# Nanobody binding to a Rhodococcus flavin binding monooxygenase

The target is a flavin binding monooxygenase from Rhodococcus, and the sequence used here may be a single domain of it.

Target sequence: MPEPESDHPAHDAGYRGPADITVHDEHATVDVQLSGRFDPLRGRHVWRGRLRDLSGSLPGVDLAPGTEVTIVVPGSDEPALARITEIDLWGSHMVDGISRPPYGERPA

The binder is a nanobody (VHH) of 125 residues.

Starting sequence: DVQLVESGGGLVQAGGSLRLSCAASGFTFSKNNMYWGRQAPGKGREWVSGITSSGSATAYASSVKGRFTISRDNAKNTLYLQMNNLKPEDTALYYCAKPRDPDYFSYEVDELDYWGQGTQVTVSS

In silico complex, binder last:
Amino acid sequence: MPEPESDHPAHDAGYRGPADITVHDEHATVDVQLSGRFDPLRGRHVWRGRLRDLSGSLPGVDLAPGTEVTIVVPGSDEPALARITEIDLWGSHMVDGISRPPYGERPA
Amino acid sequence: DVQLVESGGGLVQAGGSLRLSCAASGFTFSKNNMYWGRQAPGKGREWVSGITSSGSATAYASSVKGRFTISRDNAKNTLYLQMNNLKPEDTALYYCAKPRDPDYFSYEVDELDYWGQGTQVTVSS
Repeated sequence: MPEPESDHPAHDAGYRGPADITVHDEHATVDVQLSGRFDPLRGRHVWRGRLRDLSGSLPGVDLAPGTEVTIVVPGSDEPALARITEIDLWGSHMVDGISRPPYGERPA
Repeated sequence: DVQLVESGGGLVQAGGSLRLSCAASGFTFSKNNMYWGRQAPGKGREWVSGITSSGSATAYASSVKGRFTISRDNAKNTLYLQMNNLKPEDTALYYCAKPRDPDYFSYEVDELDYWGQGTQVTVSS
């Protein structure tokens, strides 16, 4: 399945690469694909992502939809929060951001 | 009506510790992310720390990470901030705050609608 592509020029470049995931006090580093856009109606960045092989990296951890996770990418020590929305046919966990994203430039 | 009442401030020597409390009422505490902010003399409000409604995740400003610990007791409707290894630059009026959006985890004071009256922390050298 191809990765979703933005049909709006306002989508950010996002982040693809390793990220540290914490859920239920368990840690794993997995490959992620994160992207979003600034939503002027909400006055904040709205983002989502795909977390690869999270089940394999966190065996026995409850990763059902609704579960909150934290995401830290290299170059930042500010965790971002997201909520698992679904699991695709290849076992990747899809998440919706519930904080500002863990990538991109932060306001001063 | 939302009410947030901070306590536990005081005068402490550098290197000391304090534990702040925030008693909350007038809303469902357990369904809200909660935050500490502070305002030093002559400065704007600064975001200090946040905790999710369940307590499952916490975050800290870089200036306090490793020294401060946010926690909550949903059964007592109380938010806490344990402050260790205090420095003179931590001198400020400390506030707990409730967000505008209960499901969004905010890193910005402009997204926090309800603030208590604050408790003063003064750290002497």

The site spans strands and loops of the target, mixing the nonpolar Pro79, Leu81 and Ile98 with the charged Arg44, Glu68, Glu78 and Arg100. The nanobody meets it with its CDR2 and CDR3 loops. Residues are numbered sequentially along each chain, without an antibody numbering scheme.

All structures and binding effects here are computed, not measured, and may be mistaken. Each design adds one mutation to the reference, the best design so far, and is compared with it.

## The CDR3 contacts

Carrying D101Y in CDR3, the binder forms an interaction with the target that is predicted to be weaker than that of the starting reference. The binder's Asp101 makes a salt bridge with target Arg44, whereas the tyrosine design has no reliable modelled pose. Losing the negative charge is a likely cause, though the added bulk may also matter.

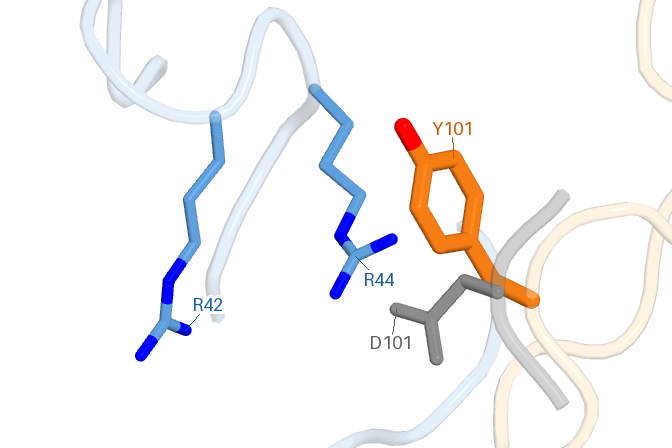
D101Y beside target Arg42 and Arg44, with the old side chain in gray, the new one in orange and target residues in blue. The close-ups each come from a single predicted structure, whose polar contacts are dashed; a bond that most other predictions lack is treated as absent in the text.

Y104W may render the binder far less potent at binding the target than the reference, according to the prediction. The binder's Tyr104 rests against target Arg44, Ile98 and Ser99 and hydrogen bonds to the backbone of target Arg100. With tryptophan, the binder cannot be placed with confidence. The larger ring system lacks the hydroxyl and may not fit the same space.

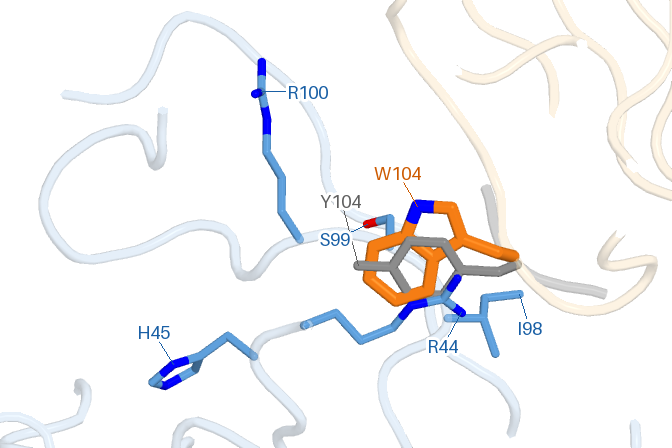
Y104W among target Arg44, His45, Ile98, Ser99 and Arg100.

The predicted outcome of Y104R is a strongly destabilized complex, again with no dependable binding geometry. Arginine replaces the ring with a flexible, positively charged chain. Near the target's Arg44 and Arg100, that plausibly adds repulsion to the loss of tyrosine's fit.

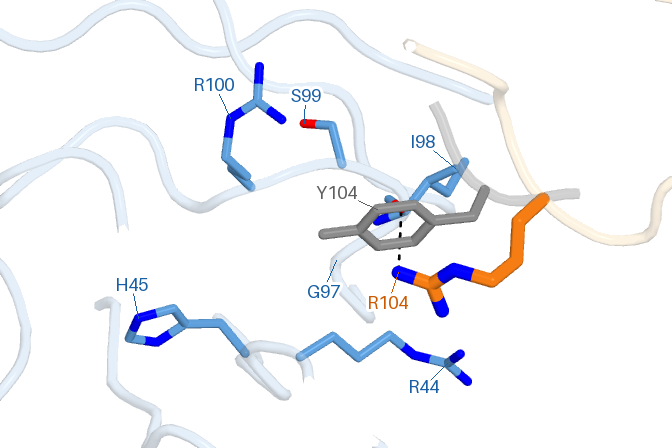
Y104R with target Arg44, His45 and the stretch from Gly97 to Arg100.

With Y107N, the binder's computed interaction is much weaker than that of the reference. Tyr107 in CDR3 lies against target Glu78 and Arg100 and hydrogen bonds to the backbone of target Pro79. Asparagine can also form hydrogen bonds, but is probably too short to span this surface. The pose is too uncertain to confirm that, and the starting design remains the reference.

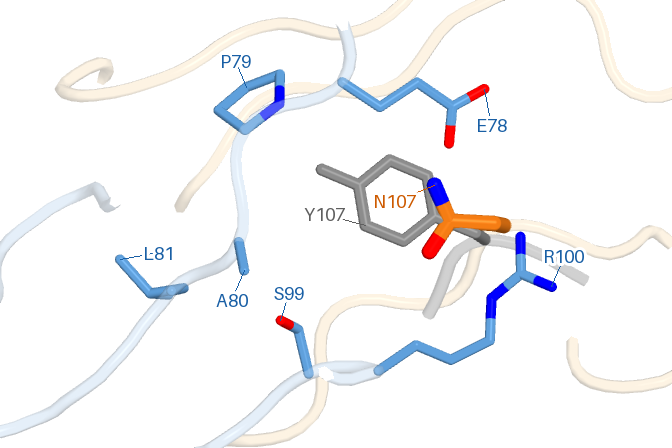
Y107N near target Glu78, Pro79, Leu81 and Arg100.

## CDR2 and the surface around target Leu81

T52L is predicted to make the binder more potent at binding the target. Thr52 in CDR2 only grazes target Glu68 and Leu81, while leucine settles against both and also reaches target Ile98. A longer, nonpolar side chain appears to fill space that threonine leaves open. This design becomes the reference.

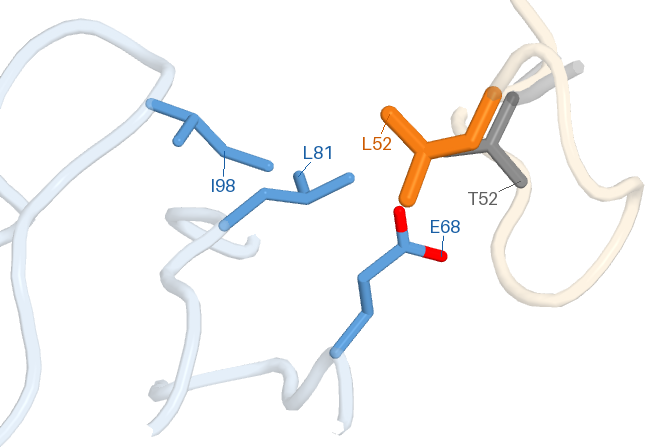
T52L facing target Glu68, Leu81 and Ile98.

A57F stabilizes the modelled complex. The binder's Ala57 contacts only target Leu81, but phenylalanine extends across target Thr70 and Pro79 as well. In exchange, binder Leu52 loses its packing against target Glu68 and Ile98, and binder Ser54 loses a hydrogen bond to that glutamate. The broader surface covered by the ring seems to outweigh these losses, and A57F joins T52L in the reference.

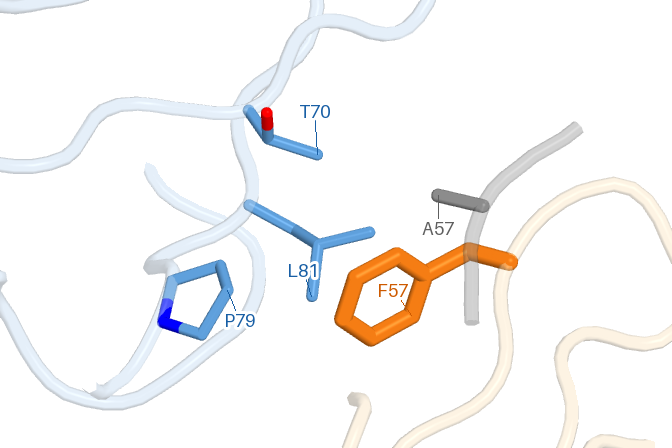
A57F with target Thr70, Pro79 and Leu81.

## Polar and aromatic positions across both loops

Carrying D103Q, the binder forms a predicted interaction that roughly matches that of the reference. Asp103 in CDR3 makes a salt bridge with target Arg83, and glutamine replaces it with a hydrogen bond to the same residue. The charge pairing appears to add little, and the mutation is not carried forward.

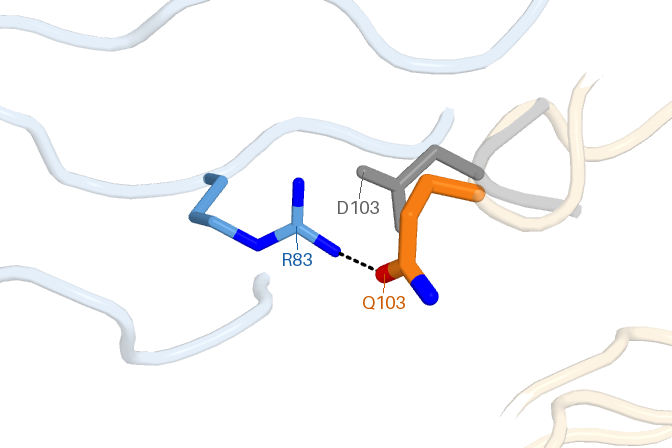
D103Q next to target Arg83.

F57L is expected to leave the binder far less potent at binding the target. Leucine at this CDR2 position keeps the contact with target Leu81 but loses those with Thr70 and Pro79. Hydrophobic character alone seems insufficient, since the branched chain lacks the reach and flat face of the ring.

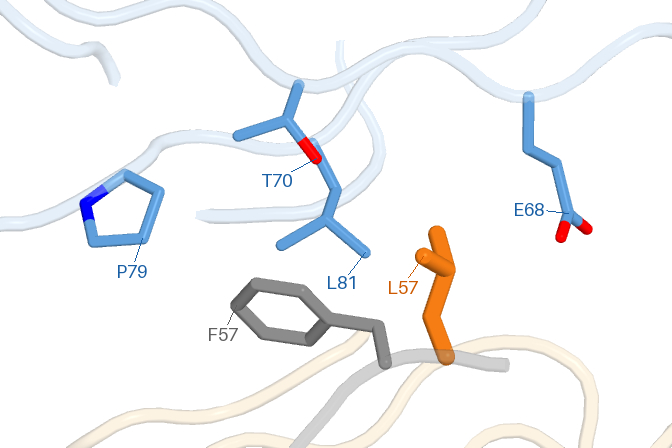
F57L with target Glu68, Thr70, Pro79 and Leu81.

The computed effect of Y104L is to destabilize the complex. Leucine still leans on target Arg44, but gives up tyrosine's contacts with target Ile98 and Ser99 and its hydrogen bond to the Arg100 backbone. The setback is smaller than with tryptophan or arginine, perhaps because leucine fits the space while doing only part of tyrosine's job.

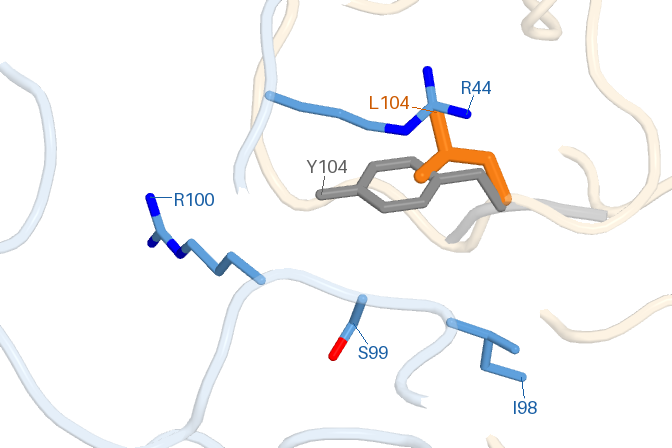
Y104L among target Arg44, Ile98, Ser99 and Arg100.

With D103G, the modelled interaction is about as strong as that of the reference. The salt bridge with target Arg83 disappears and glycine makes only marginal contact with target Ile98, while binder Ser54 regains its hydrogen bond to target Glu68. That bond may compensate, but together with D103Q the result suggests that this side chain is dispensable. The reference keeps Asp103.

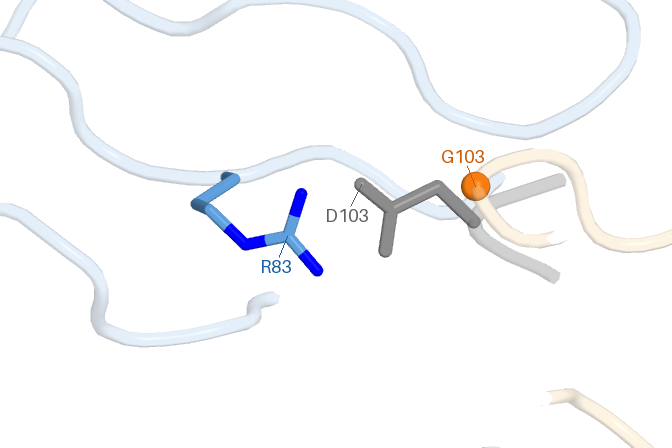
D103G beside target Arg83.

Y107W may make the binder less potent at binding the target, as modelled. Tryptophan covers target Glu78, Pro79 and Arg100 but lacks tyrosine's hydrogen bond to the Pro79 backbone. The design falls behind even though binder Leu52, Ser54 and Ser56 all gain contacts with target Glu68. Alongside the larger loss with asparagine, this suggests that a ring supplies useful packing and that tyrosine's hydroxyl adds to it.

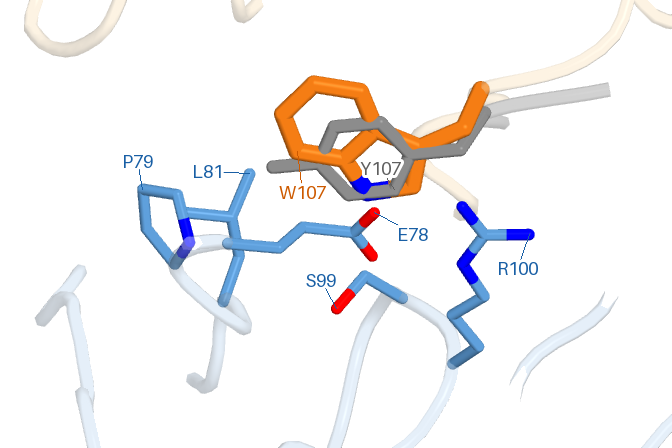
Y107W near target Glu78, Pro79, Leu81, Ser99 and Arg100.

F57T greatly destabilizes the predicted complex. Like leucine, threonine touches target Leu81 and no longer engages Thr70 or Pro79. Binder Leu52 gains packing against target Glu68, and binder Ser54 and Ser56 gain hydrogen bonds to it, but these apparently cannot replace the ring.

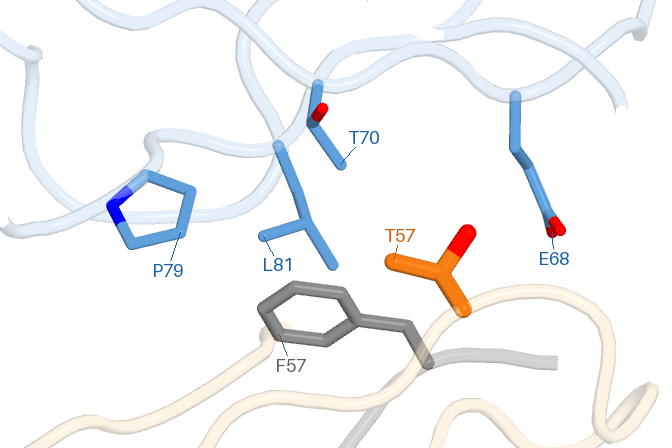
F57T facing target Glu68, Thr70, Pro79 and Leu81.

Carrying F105L, the binder is predicted to interact far more weakly than the reference does. Phe105 in CDR3 sits against target Leu81 and shares a backbone-to-backbone hydrogen bond with target Ile98. The leucine design yields no trustworthy pose. Leucine could in principle make the same backbone bond, so the ring may be what holds this part of the loop in position.

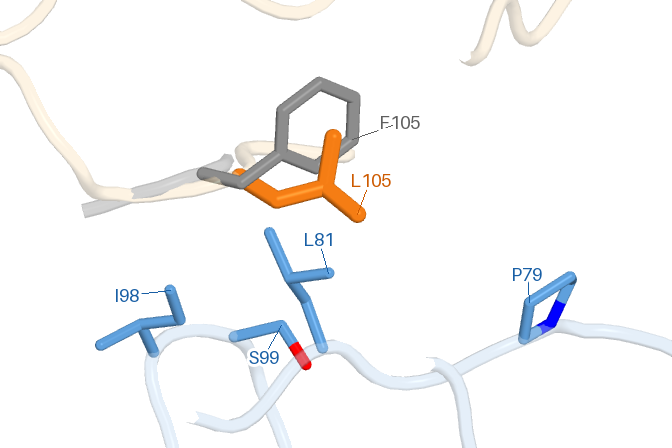
F105L among target Pro79, Leu81, Ile98 and Ser99.

S106Y is expected to render the binder more potent at binding the target. Ser106 in CDR3 has no consistent target contact, and tyrosine only brushes target Arg44. Elsewhere, binder Leu52 gains packing against target Glu68 and binder Ser54 and Ser56 gain hydrogen bonds to it, while binder Tyr107 loses its packing against target Arg100.

These contacts do not clearly explain the improvement, since the same gains appear in Y107W and F57T. An indirect effect on the shape of CDR3 is possible. S106Y is carried forward with T52L and A57F as the reference.

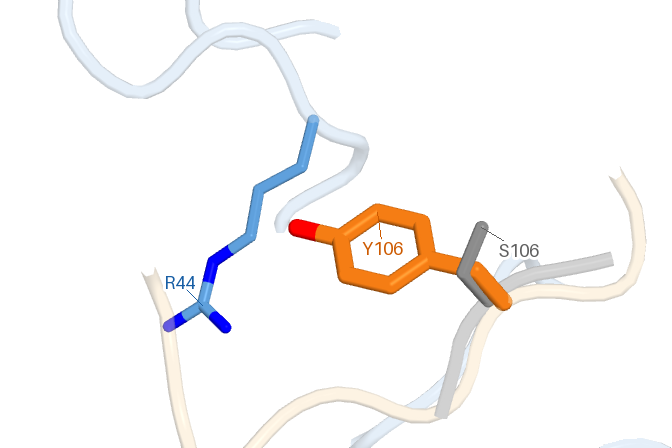
S106Y next to target Arg44.

The predicted outcome of F57A is a much less stable complex. Restoring the original alanine leaves this position with target Leu81 as its only partner. Binder Tyr107 recovers its contact with target Arg100, while binder Tyr104 loses a hydrogen bond to the backbone of target His45. The phenylalanine ring thus appears to remain important with S106Y present.

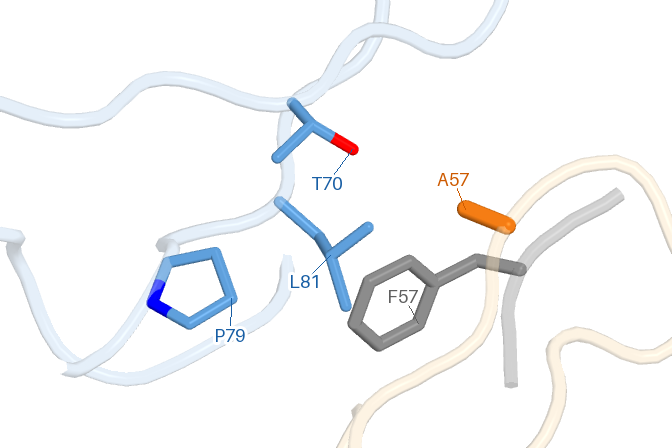
F57A with target Thr70, Pro79 and Leu81.

With Y104E, the binder's computed interaction is far weaker than that of the reference. In this reference, binder Tyr104 nestles against target Arg44, Ile98 and Ser99 and hydrogen bonds to the target backbone at His45, Ser99 and Arg100. Glutamate keeps contact with target Arg44 and Ile98 and adds a salt bridge to the arginine, but loses the Ser99 packing and the backbone bonds. A complementary charge seems a poor substitute for tyrosine's combination of shape and hydrogen bonding.

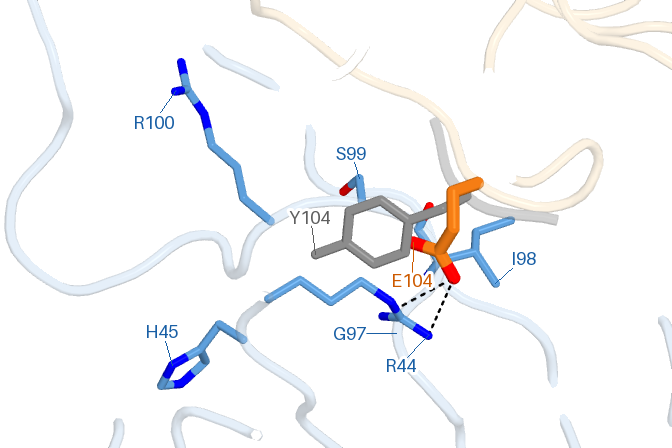
Y104E with target Arg44, His45 and the stretch from Gly97 to Arg100.

## The whole interface

The best design overall carries T52L, A57F and S106Y. It is predicted to bind far better than the starting nanobody, and its interface is modelled with confidence.

Final sequence: DVQLVESGGGLVQAGGSLRLSCAASGFTFSKNNMYWGRQAPGKGREWVSGILSSGSFTAYASSVKGRFTISRDNAKNTLYLQMNNLKPEDTALYYCAKPRDPDYFYYEVDELDYWGQGTQVTVSS

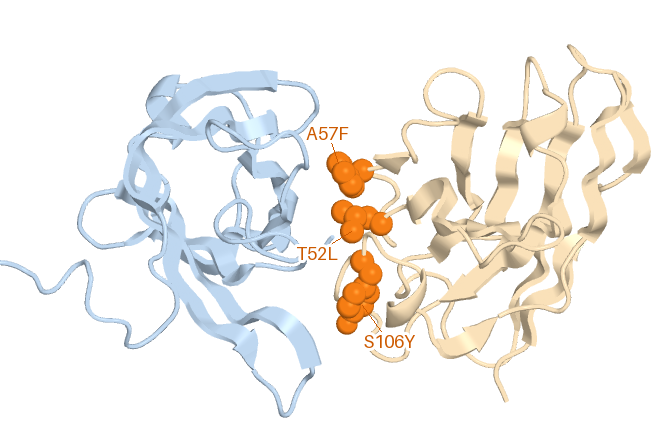
The final complex, with the target in pale blue, the binder in pale orange and the side chains changed by T52L, A57F and S106Y as orange spheres.

The predictions favor a binder that lays aromatic side chains across this site from both loops. In CDR2, they favor phenylalanine at position 57 to span target Thr70, Pro79 and Leu81, and leucine at 52 against target Glu68 and Leu81. Binder Ser54 and Ser56 hydrogen bond to target Glu68, though neither is tested by mutation.

In CDR3, they favor Tyr104 and Tyr107, which combine packing with hydrogen bonds to the target backbone, and Phe105 against target Leu81. Tyrosine is also preferred over serine at 106, for reasons that remain unclear. Among the binder's acidic residues, Asp101 opposite target Arg44 looks worth keeping, Glu108 pairs with target Arg100 but is untested, and Asp103 can give way to glutamine or glycine.

The changes to avoid, on these predictions, are smaller nonaromatic residues at binder positions 57, 105 and 107, tryptophan in place of Tyr104 or Tyr107, and leucine or a charged side chain at 104, even one that gains a salt bridge.